The target is a plasmid stabilization system protein from Nitrosomonadales.

Target sequence: MKVNYQPLSVANIQDIKQYYLDEGGHSLALRMIQLIRAEIALLSEHPYKAPAYEFAPGVRRLVVASGSYLVFYRVTQAVEILHVRRSERVRATGKDLDSNPG

Starting minibinder sequence: SIDERRFERKAKRIVREAARERGEESGGSERRMLAFVDKLVRIIKSMIARGASSSEIAERVMAAFLRAEPSMSPEEQAIADEIMLLL

Structure prediction before any mutation:
């Protein structure tokens, strides 16, 4: 099955690339982009591997890069990559959040 | 701003160095990847001429990259990934 990137997902991936270039340089950016793209590419053979996303009908959510990123996609005649974003950090442990949210 | 001549020189250097390391002969993967670089340079030149921002150019190049990679071998994909980081 073909994998198509919607314009927003292209912008997301470009932003991720630039973030790592600015923070850690060439090697880190290369590794992260290769990893994200390779895991997305597996959807061509396993389009339904990720569970449905409960907040958007027809959208699936793939966790990639060892949990660092979320890929939101839809399956039509192709795998349509809609959005790529950083997952919520595990920083919200009880100790790290000393007070009520709010 | 984006310097398309500097991009072209660096990108083609990456392609040619990879071909030497693999012992590749002309007409194979090296030729396909040089043609891909030529395509990217044409896109960049056209967008510069239209006054596009560096951000818009980088996104358009990323789109071309993502569209082309599924038809590339693993070795070609590694080369393309290195080129993509130049912008």

All structures and binding effects described here are computed predictions, and none has been measured.

The first round makes the replacements p.Ser55Arg and p.Ala58Glu in the binder's helix 3, and predicted affinity increases. Ser55 has no steady contact with the target, whereas Arg55 forms a salt bridge with target Asp15. Glu58 rests against target Gln14, as the alanine did. Binder Glu59 loses its contact with Gln14 and no longer sits close to the like-charged Asp15. Better charge pairing around Asp15 probably explains the gain, although neither replacement is tested alone. This variant becomes the template, the best design so far, on which further replacements are made.

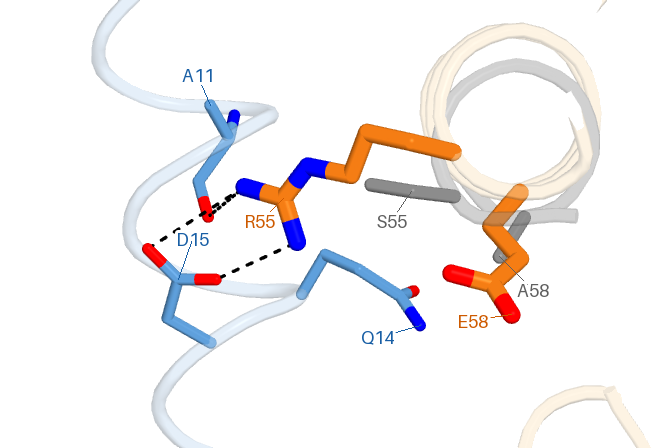
Replacements p.Ser55Arg and p.Ala58Glu beside target Ala11, Gln14 and Asp15, with old side chains in gray, new ones in orange and target residues in blue. Each close-up shows one of several predicted models, with close polar atoms joined by dashes; the text counts only contacts that most of the models share.

With p.Arg55Val and p.Leu66Glu, both in helix 3, the modelled interaction gets much weaker. Valine cannot maintain the salt bridge to target Asp15. Leu66 lies against target Tyr5 and Val10, but the variant adopts a different pose, in which Glu66 hydrogen-bonds to target Ser27 and contacts Leu30. Losing an ion pair and placing a charge on a nonpolar patch could both contribute. The template is unchanged.

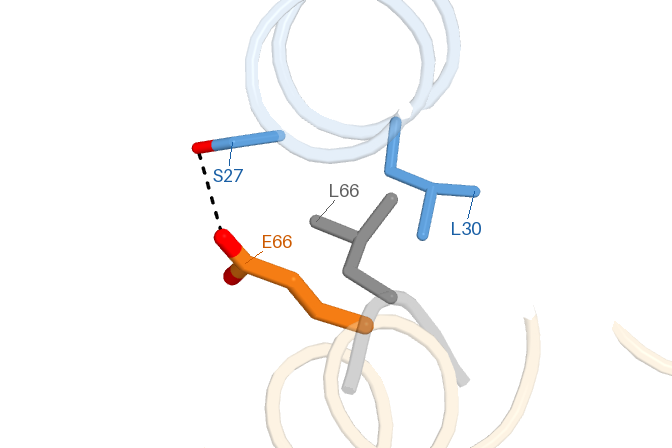
Replacement p.Leu66Glu near target Ser27 and Leu30, with the old binder superimposed on the new pose.

The next round combines p.Met62Arg in helix 3 with p.Ala78Lys and p.Leu85Pro in helix 4, and predicted affinity decreases sharply. In the template, Met62 covers target Val10, Ile13, Gln14 and Lys17, Ala78 grazes Gln34, and Leu85 nestles among Lys17, His26, Ala29 and Leu30. The variant cannot be placed reliably on the target, so its contacts are unknown. Arginine may suit the largely nonpolar site poorly, and proline may distort helix 4. None of these replacements is kept.

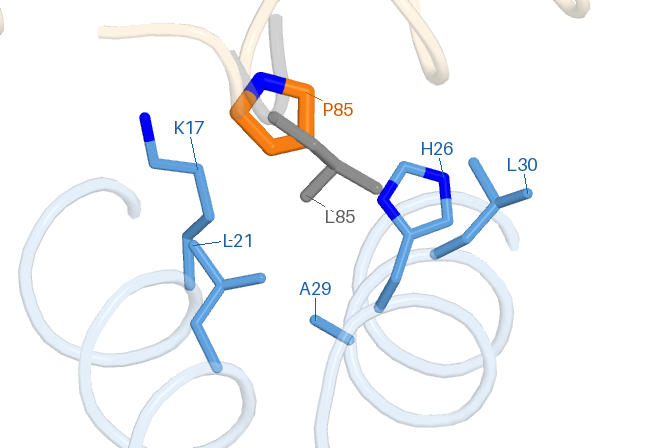
Replacement p.Leu85Pro, superimposed on the earlier design's pose, with target Lys17, Leu21, His26, Ala29 and Leu30.

Replacements p.Ala11Gly in helix 1 and p.Ala78Asn in helix 4 leave predicted affinity about the same. Binder position 11 makes no steady target contact in either form. Asn78 turns a marginal contact with target Gln34 into a hydrogen bond, but an exposed bond of this kind may gain little over bonding to water. The template stays.

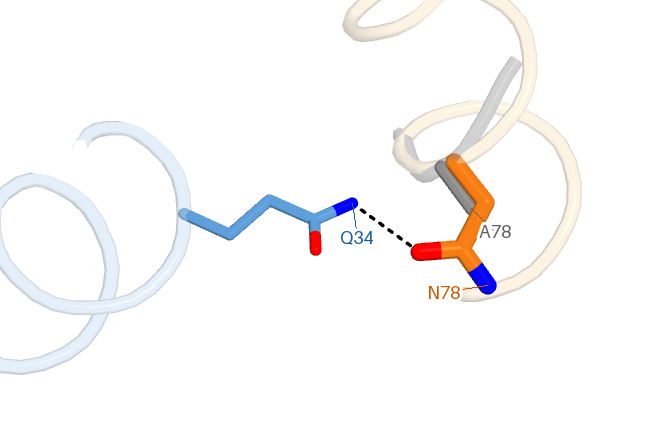
Replacement p.Ala78Asn next to target Gln34.

When helix 4 receives p.Ala78Val and p.Asp81Glu, the modelled interaction becomes far weaker. Val78, like alanine, only brushes target Gln34. Glu81 retains the aspartate's contact with Gln34 and its salt bridge to target Arg37, and adds a hydrogen bond to Gln34, while binder Met84 loses contact with target Ile33. These modest changes do not explain so large a drop. The variant is discarded.

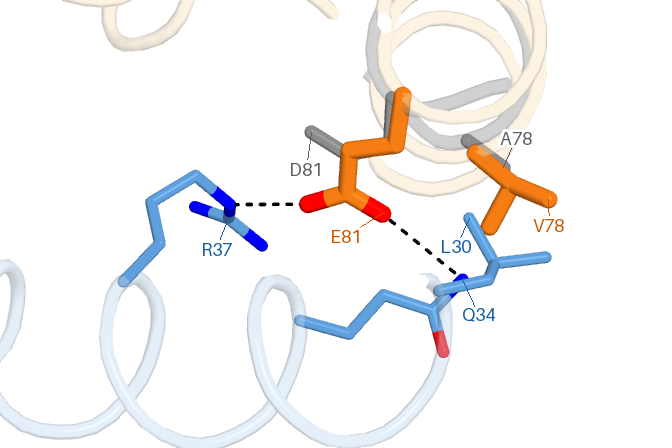
Replacements p.Asp81Glu and p.Ala78Val with target Leu30, Gln34 and Arg37.

Pairing p.Asp81Glu with p.Leu87His, at the binder's C-terminus, also produces a large decrease in predicted affinity. Glu81 makes the same contacts as in the previous round, and His87 gives up the leucine's light contact with target Gln14 and Lys17. Glu81 is common to both variants, which suggests that the longer acid fits less well than aspartate, though the contacts do not show why. The template is retained.

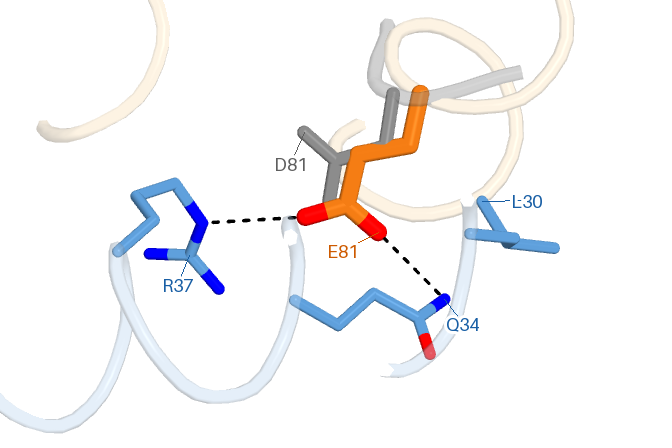
Replacement p.Asp81Glu beside target Leu30, Gln34 and Arg37.

After p.Arg31Glu in helix 2 and p.Glu69Val in helix 3, the modelled interaction is essentially unchanged. Neither residue at position 31 steadily contacts the target. Val69 still touches target Arg37 but cannot form the glutamate's salt bridge. Binder Phe65 and Gln77 now engage Arg37, through packing and a hydrogen bond respectively, and may compensate; Met84 loses target Ile33. Neither replacement is carried forward.

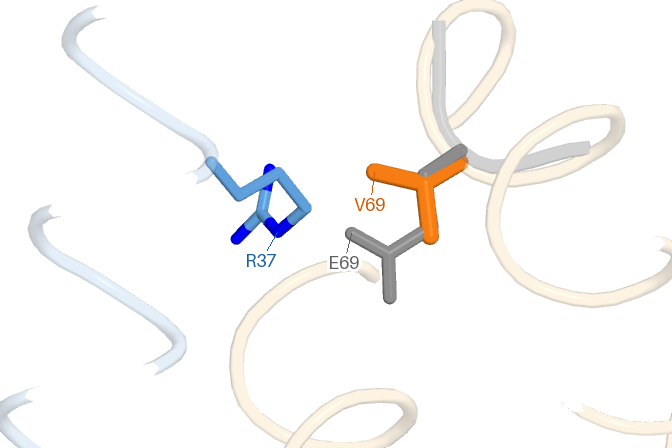
Replacement p.Glu69Val next to target Arg37.

The following round introduces p.Glu58Gln, p.Glu59Ile and p.Leu87Asn, and predicted affinity holds roughly steady. Gln58 lies against target Gln14 as the glutamate did. Ile59 extends the contact at its position from target Ala11 to Val10, and Asn87 hydrogen-bonds to Gln14 and Lys17, largely through backbone atoms. Together these additions bring no clear advantage, so the template remains in place.

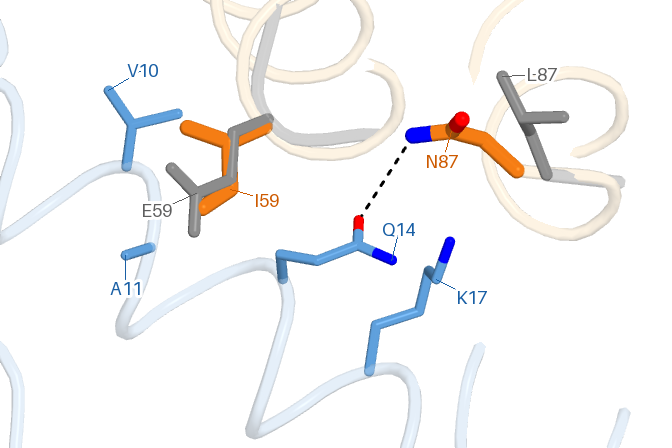
Replacements p.Glu59Ile and p.Leu87Asn with target Val10, Ala11, Gln14 and Lys17.

With p.Glu59Leu, p.Met62Leu and p.Phe65Leu, all in helix 3, the modelled interaction gets stronger. Glu59 touches only target Ala11, whereas Leu59 spans Val10, Ala11 and Gln14. Leu62 keeps the methionine's contacts with Val10, Ile13 and Gln14 but not Lys17, and position 65 has no steady contact before or after. Elsewhere, binder Asp81 settles against target Arg37 and Leu87 gains a backbone hydrogen bond to Gln14, while Glu58 loosens from Gln14 and Met84 leaves Ile33. A better nonpolar fit around Val10 is a plausible cause, but the credit belongs to the set. This variant becomes the template.

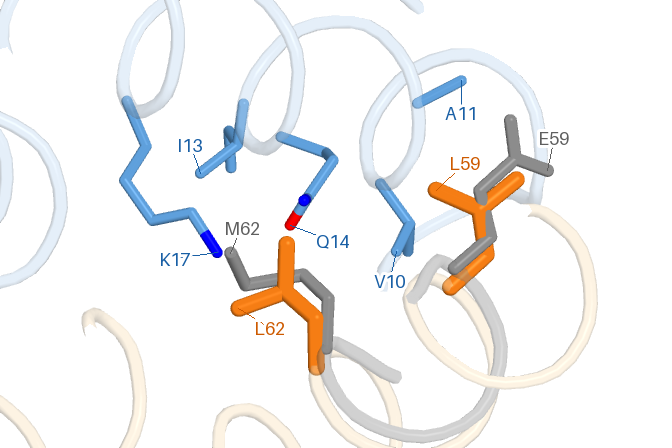
Replacements p.Met62Leu and p.Glu59Leu against target Val10, Ala11, Ile13, Gln14 and Lys17.

Predicted affinity decreases with p.Glu58Tyr and p.Asp81Tyr. Position 58 only skims target Gln14 with either side chain. Tyr81 contacts target Ile33 as well as Gln34 and Arg37, but forfeits the salt bridge to Arg37. Binder Glu69 also stops packing against Arg37, while Glu82 gains a hydrogen bond to target His26. The ring's extra surface appears not to make up for the lost charge pair, and the template stands.

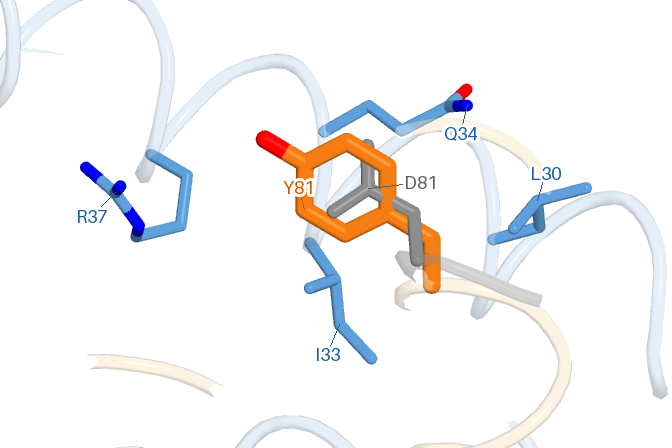
Replacement p.Asp81Tyr with target Leu30, Ile33, Gln34 and Arg37.

The combination of p.Arg55Ala and p.Leu66Phe makes the modelled interaction much weaker. Ala55 loses the salt bridge to target Asp15. Phe66 reaches beyond the leucine's partner, target Tyr5, to Val10, Ile13 and Arg37. However, binder Leu62 loses Ile13, Asp81 no longer packs against Arg37, and Glu82 leaves target Leu30, although Glu58 and Asp81 gain hydrogen bonds to target Gln14 and Gln34, respectively. The ring may displace its neighbors, an effect that cannot be separated from the loss of Arg55. Both replacements are dropped.

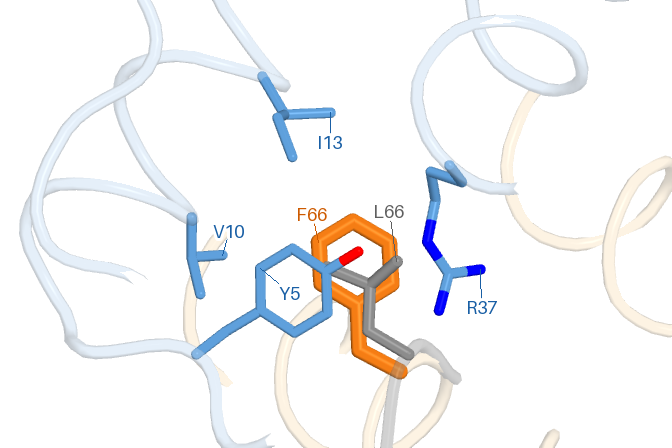
Replacement p.Leu66Phe among target Tyr5, Val10, Ile13 and Arg37.

A round with p.Ala63Asn and p.Leu66Asn in helix 3 and p.Glu82Pro in helix 4 gives a steep decrease in predicted affinity. The original residues contact target Val10, Tyr5 and Leu30, respectively, and no dependable binding geometry emerges for the variant. Polar amides probably suit the nonpolar patch poorly, and proline may disrupt the helix. The template is kept.

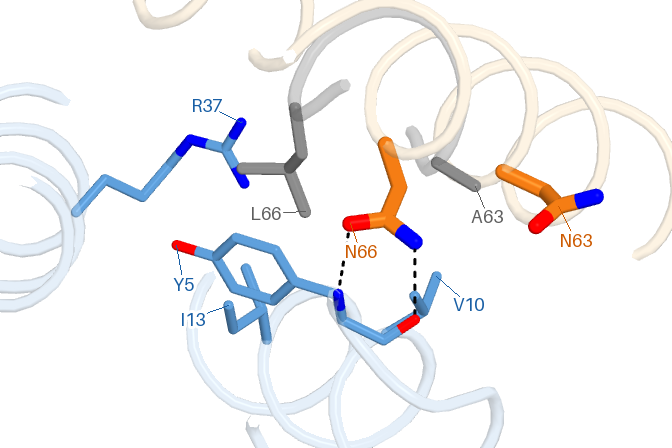
Replacements p.Leu66Asn and p.Ala63Asn with target Tyr5, Val10, Ile13 and Arg37.

For p.Leu66Tyr, p.Gln77Ser and p.Asp81Lys, the modelled interaction is far weaker. Tyr66 reaches the same target residues as Phe66, but the pose shifts, and binder Leu59, Leu62 and Ala63 lose target Gln14, Ile13 and Val10, respectively. In helix 4, Ser77 gives up a faint contact with target Arg37, and Lys81 keeps only Gln34, with a like charge in place of the acid that paired with Arg37. Crowding and charge reversal may both matter. The variant is not adopted.

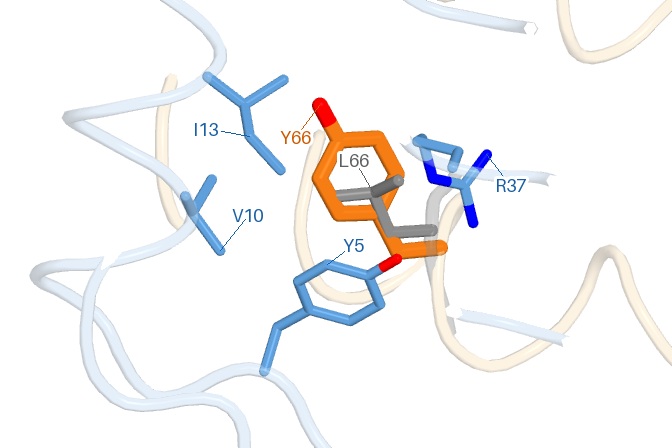
Replacement p.Leu66Tyr among target Tyr5, Val10, Ile13 and Arg37.

Introducing p.Glu58Arg and p.Leu66Ala decreases predicted affinity greatly. Glu58 is only lightly engaged with target Gln14 and Leu66 rests on target Tyr5, but the variant's placement is too uncertain to assign new contacts. Alanine may be too small to fill the leucine's site, though Arg58 could also contribute. The template does not change.

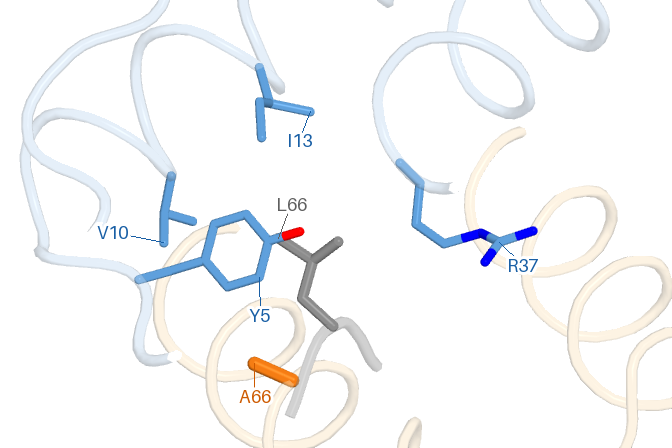
Replacement p.Leu66Ala, superimposed on the earlier design's pose, with target Tyr5, Val10, Ile13 and Arg37.

The modelled interaction gets weaker with p.Leu59Val, p.Leu62Val and p.Ala63Glu. Val59 preserves the leucine's contacts and Glu63 still touches target Val10, but the shorter Val62 no longer reaches target Ile13. Binder Leu87 loses its backbone hydrogen bond to target Gln14, while Glu58 gains a hydrogen bond to that residue. Reduced nonpolar filling, a charge beside Val10 and valine's lower helix propensity are all possible causes. The template is retained.

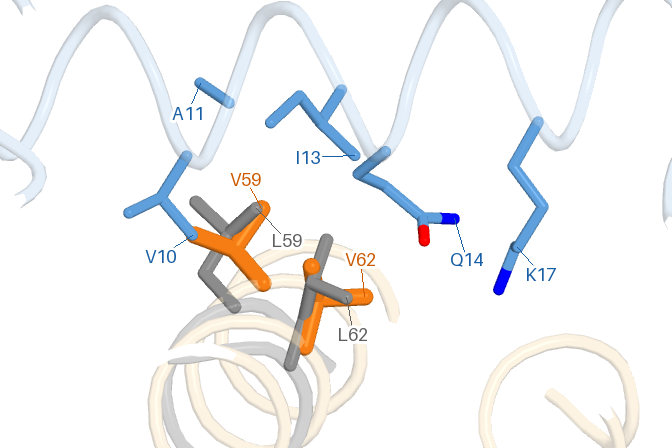
Replacements p.Leu62Val and p.Leu59Val against target Val10, Ala11, Ile13, Gln14 and Lys17.

With p.Leu59Met, p.Leu62Ala and p.Leu85Met, predicted affinity decreases substantially. Met59 matches the leucine's contacts, and Met85 adds target Leu21 and Ile33 to those of Leu85. Ala62, however, loses target Val10 and Ile13 and keeps only Gln14. Binder Leu66 picks up Val10, but the backbone hydrogen bonds from Met84 to target Lys17 and from Leu87 to Gln14 disappear. An underfilled site at position 62 would fit both this round and the previous one. These replacements are set aside.

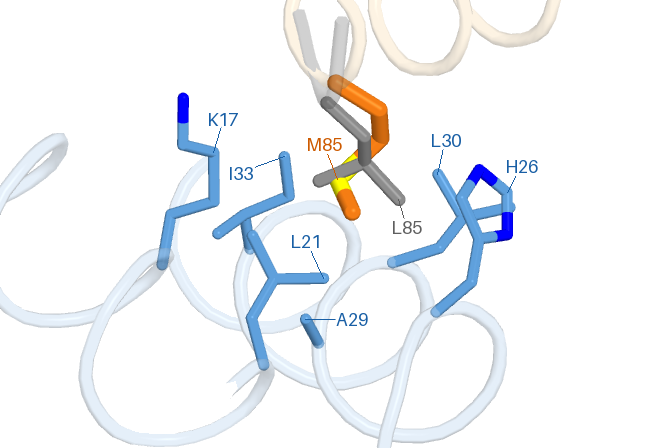
Replacement p.Leu85Met among target Lys17, Leu21, His26, Ala29, Leu30 and Ile33.

Replacements p.Glu69Leu, p.Ala78His and p.Leu87Ile leave the modelled interaction about as strong as before. Leu69 stays against target Arg37 without a salt bridge, His78 hydrogen-bonds to target Gln34, and Ile87 preserves the backbone hydrogen bond to target Gln14. Binder Glu58, Asp81 and Glu82 gain hydrogen bonds to target Gln14, Gln34 and His26, respectively. These may offset the lost ion pair, or all may count for little. The template stays as it is.

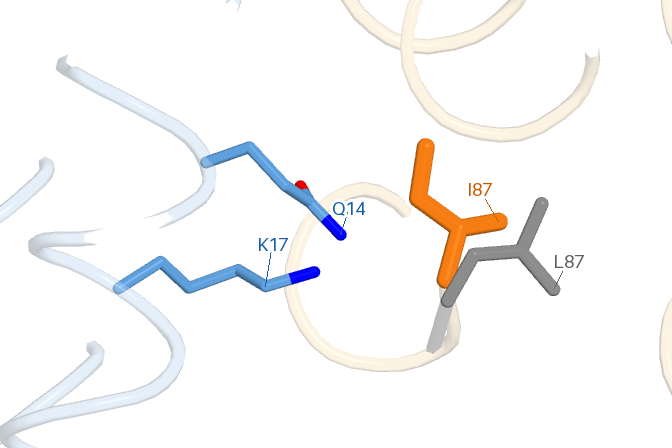
Replacement p.Leu87Ile beside target Gln14 and Lys17.

The best design overall is therefore the template from the ninth round, carrying p.Ser55Arg, p.Ala58Glu, p.Glu59Leu, p.Met62Leu and p.Phe65Leu. Its predicted affinity is higher than that of the starting design, and its interface is modelled with confidence.

Final sequence: SIDERRFERKAKRIVREAARERGEESGGSERRMLAFVDKLVRIIKSMIARGASSREIELRVLAALLRAEPSMSPEEQAIADEIMLLL

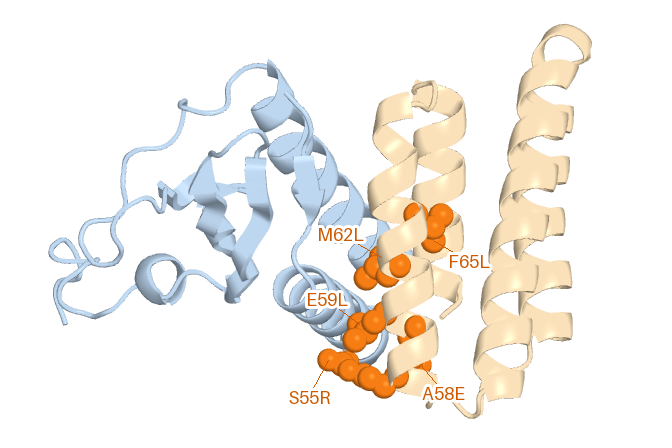
The final complex, with the target in pale blue, the binder in pale orange and side chains that differ from the start as orange spheres.

For this target, the predictions favor a nonpolar strip on binder helix 3, with Leu59, Leu62, Ala63 and Leu66 covering target Tyr5, Val10, Ala11, Ile13 and Gln14. They also favor Arg55 opposite target Asp15 and Asp81 opposite target Arg37. On helix 4, Leu85 sits among target Lys17, His26, Ala29 and Leu30, with Glu82 against Leu30, while Met84 and the terminal Leu87 supply backbone hydrogen bonds to Lys17 and Gln14. Positions 69, 78 and 87 tolerate several side chains, and extra hydrogen bonds at the latter two bring no evident gain.

Because every round changes several residues, individual preferences remain inferences. The predictions argue against removing Arg55, shrinking or charging position 62, replacing Asp81 even with glutamate, and putting proline in helix 4. Most consistently, they favor keeping leucine at position 66, where every variant with a smaller, polar, charged or aromatic side chain has much lower predicted affinity.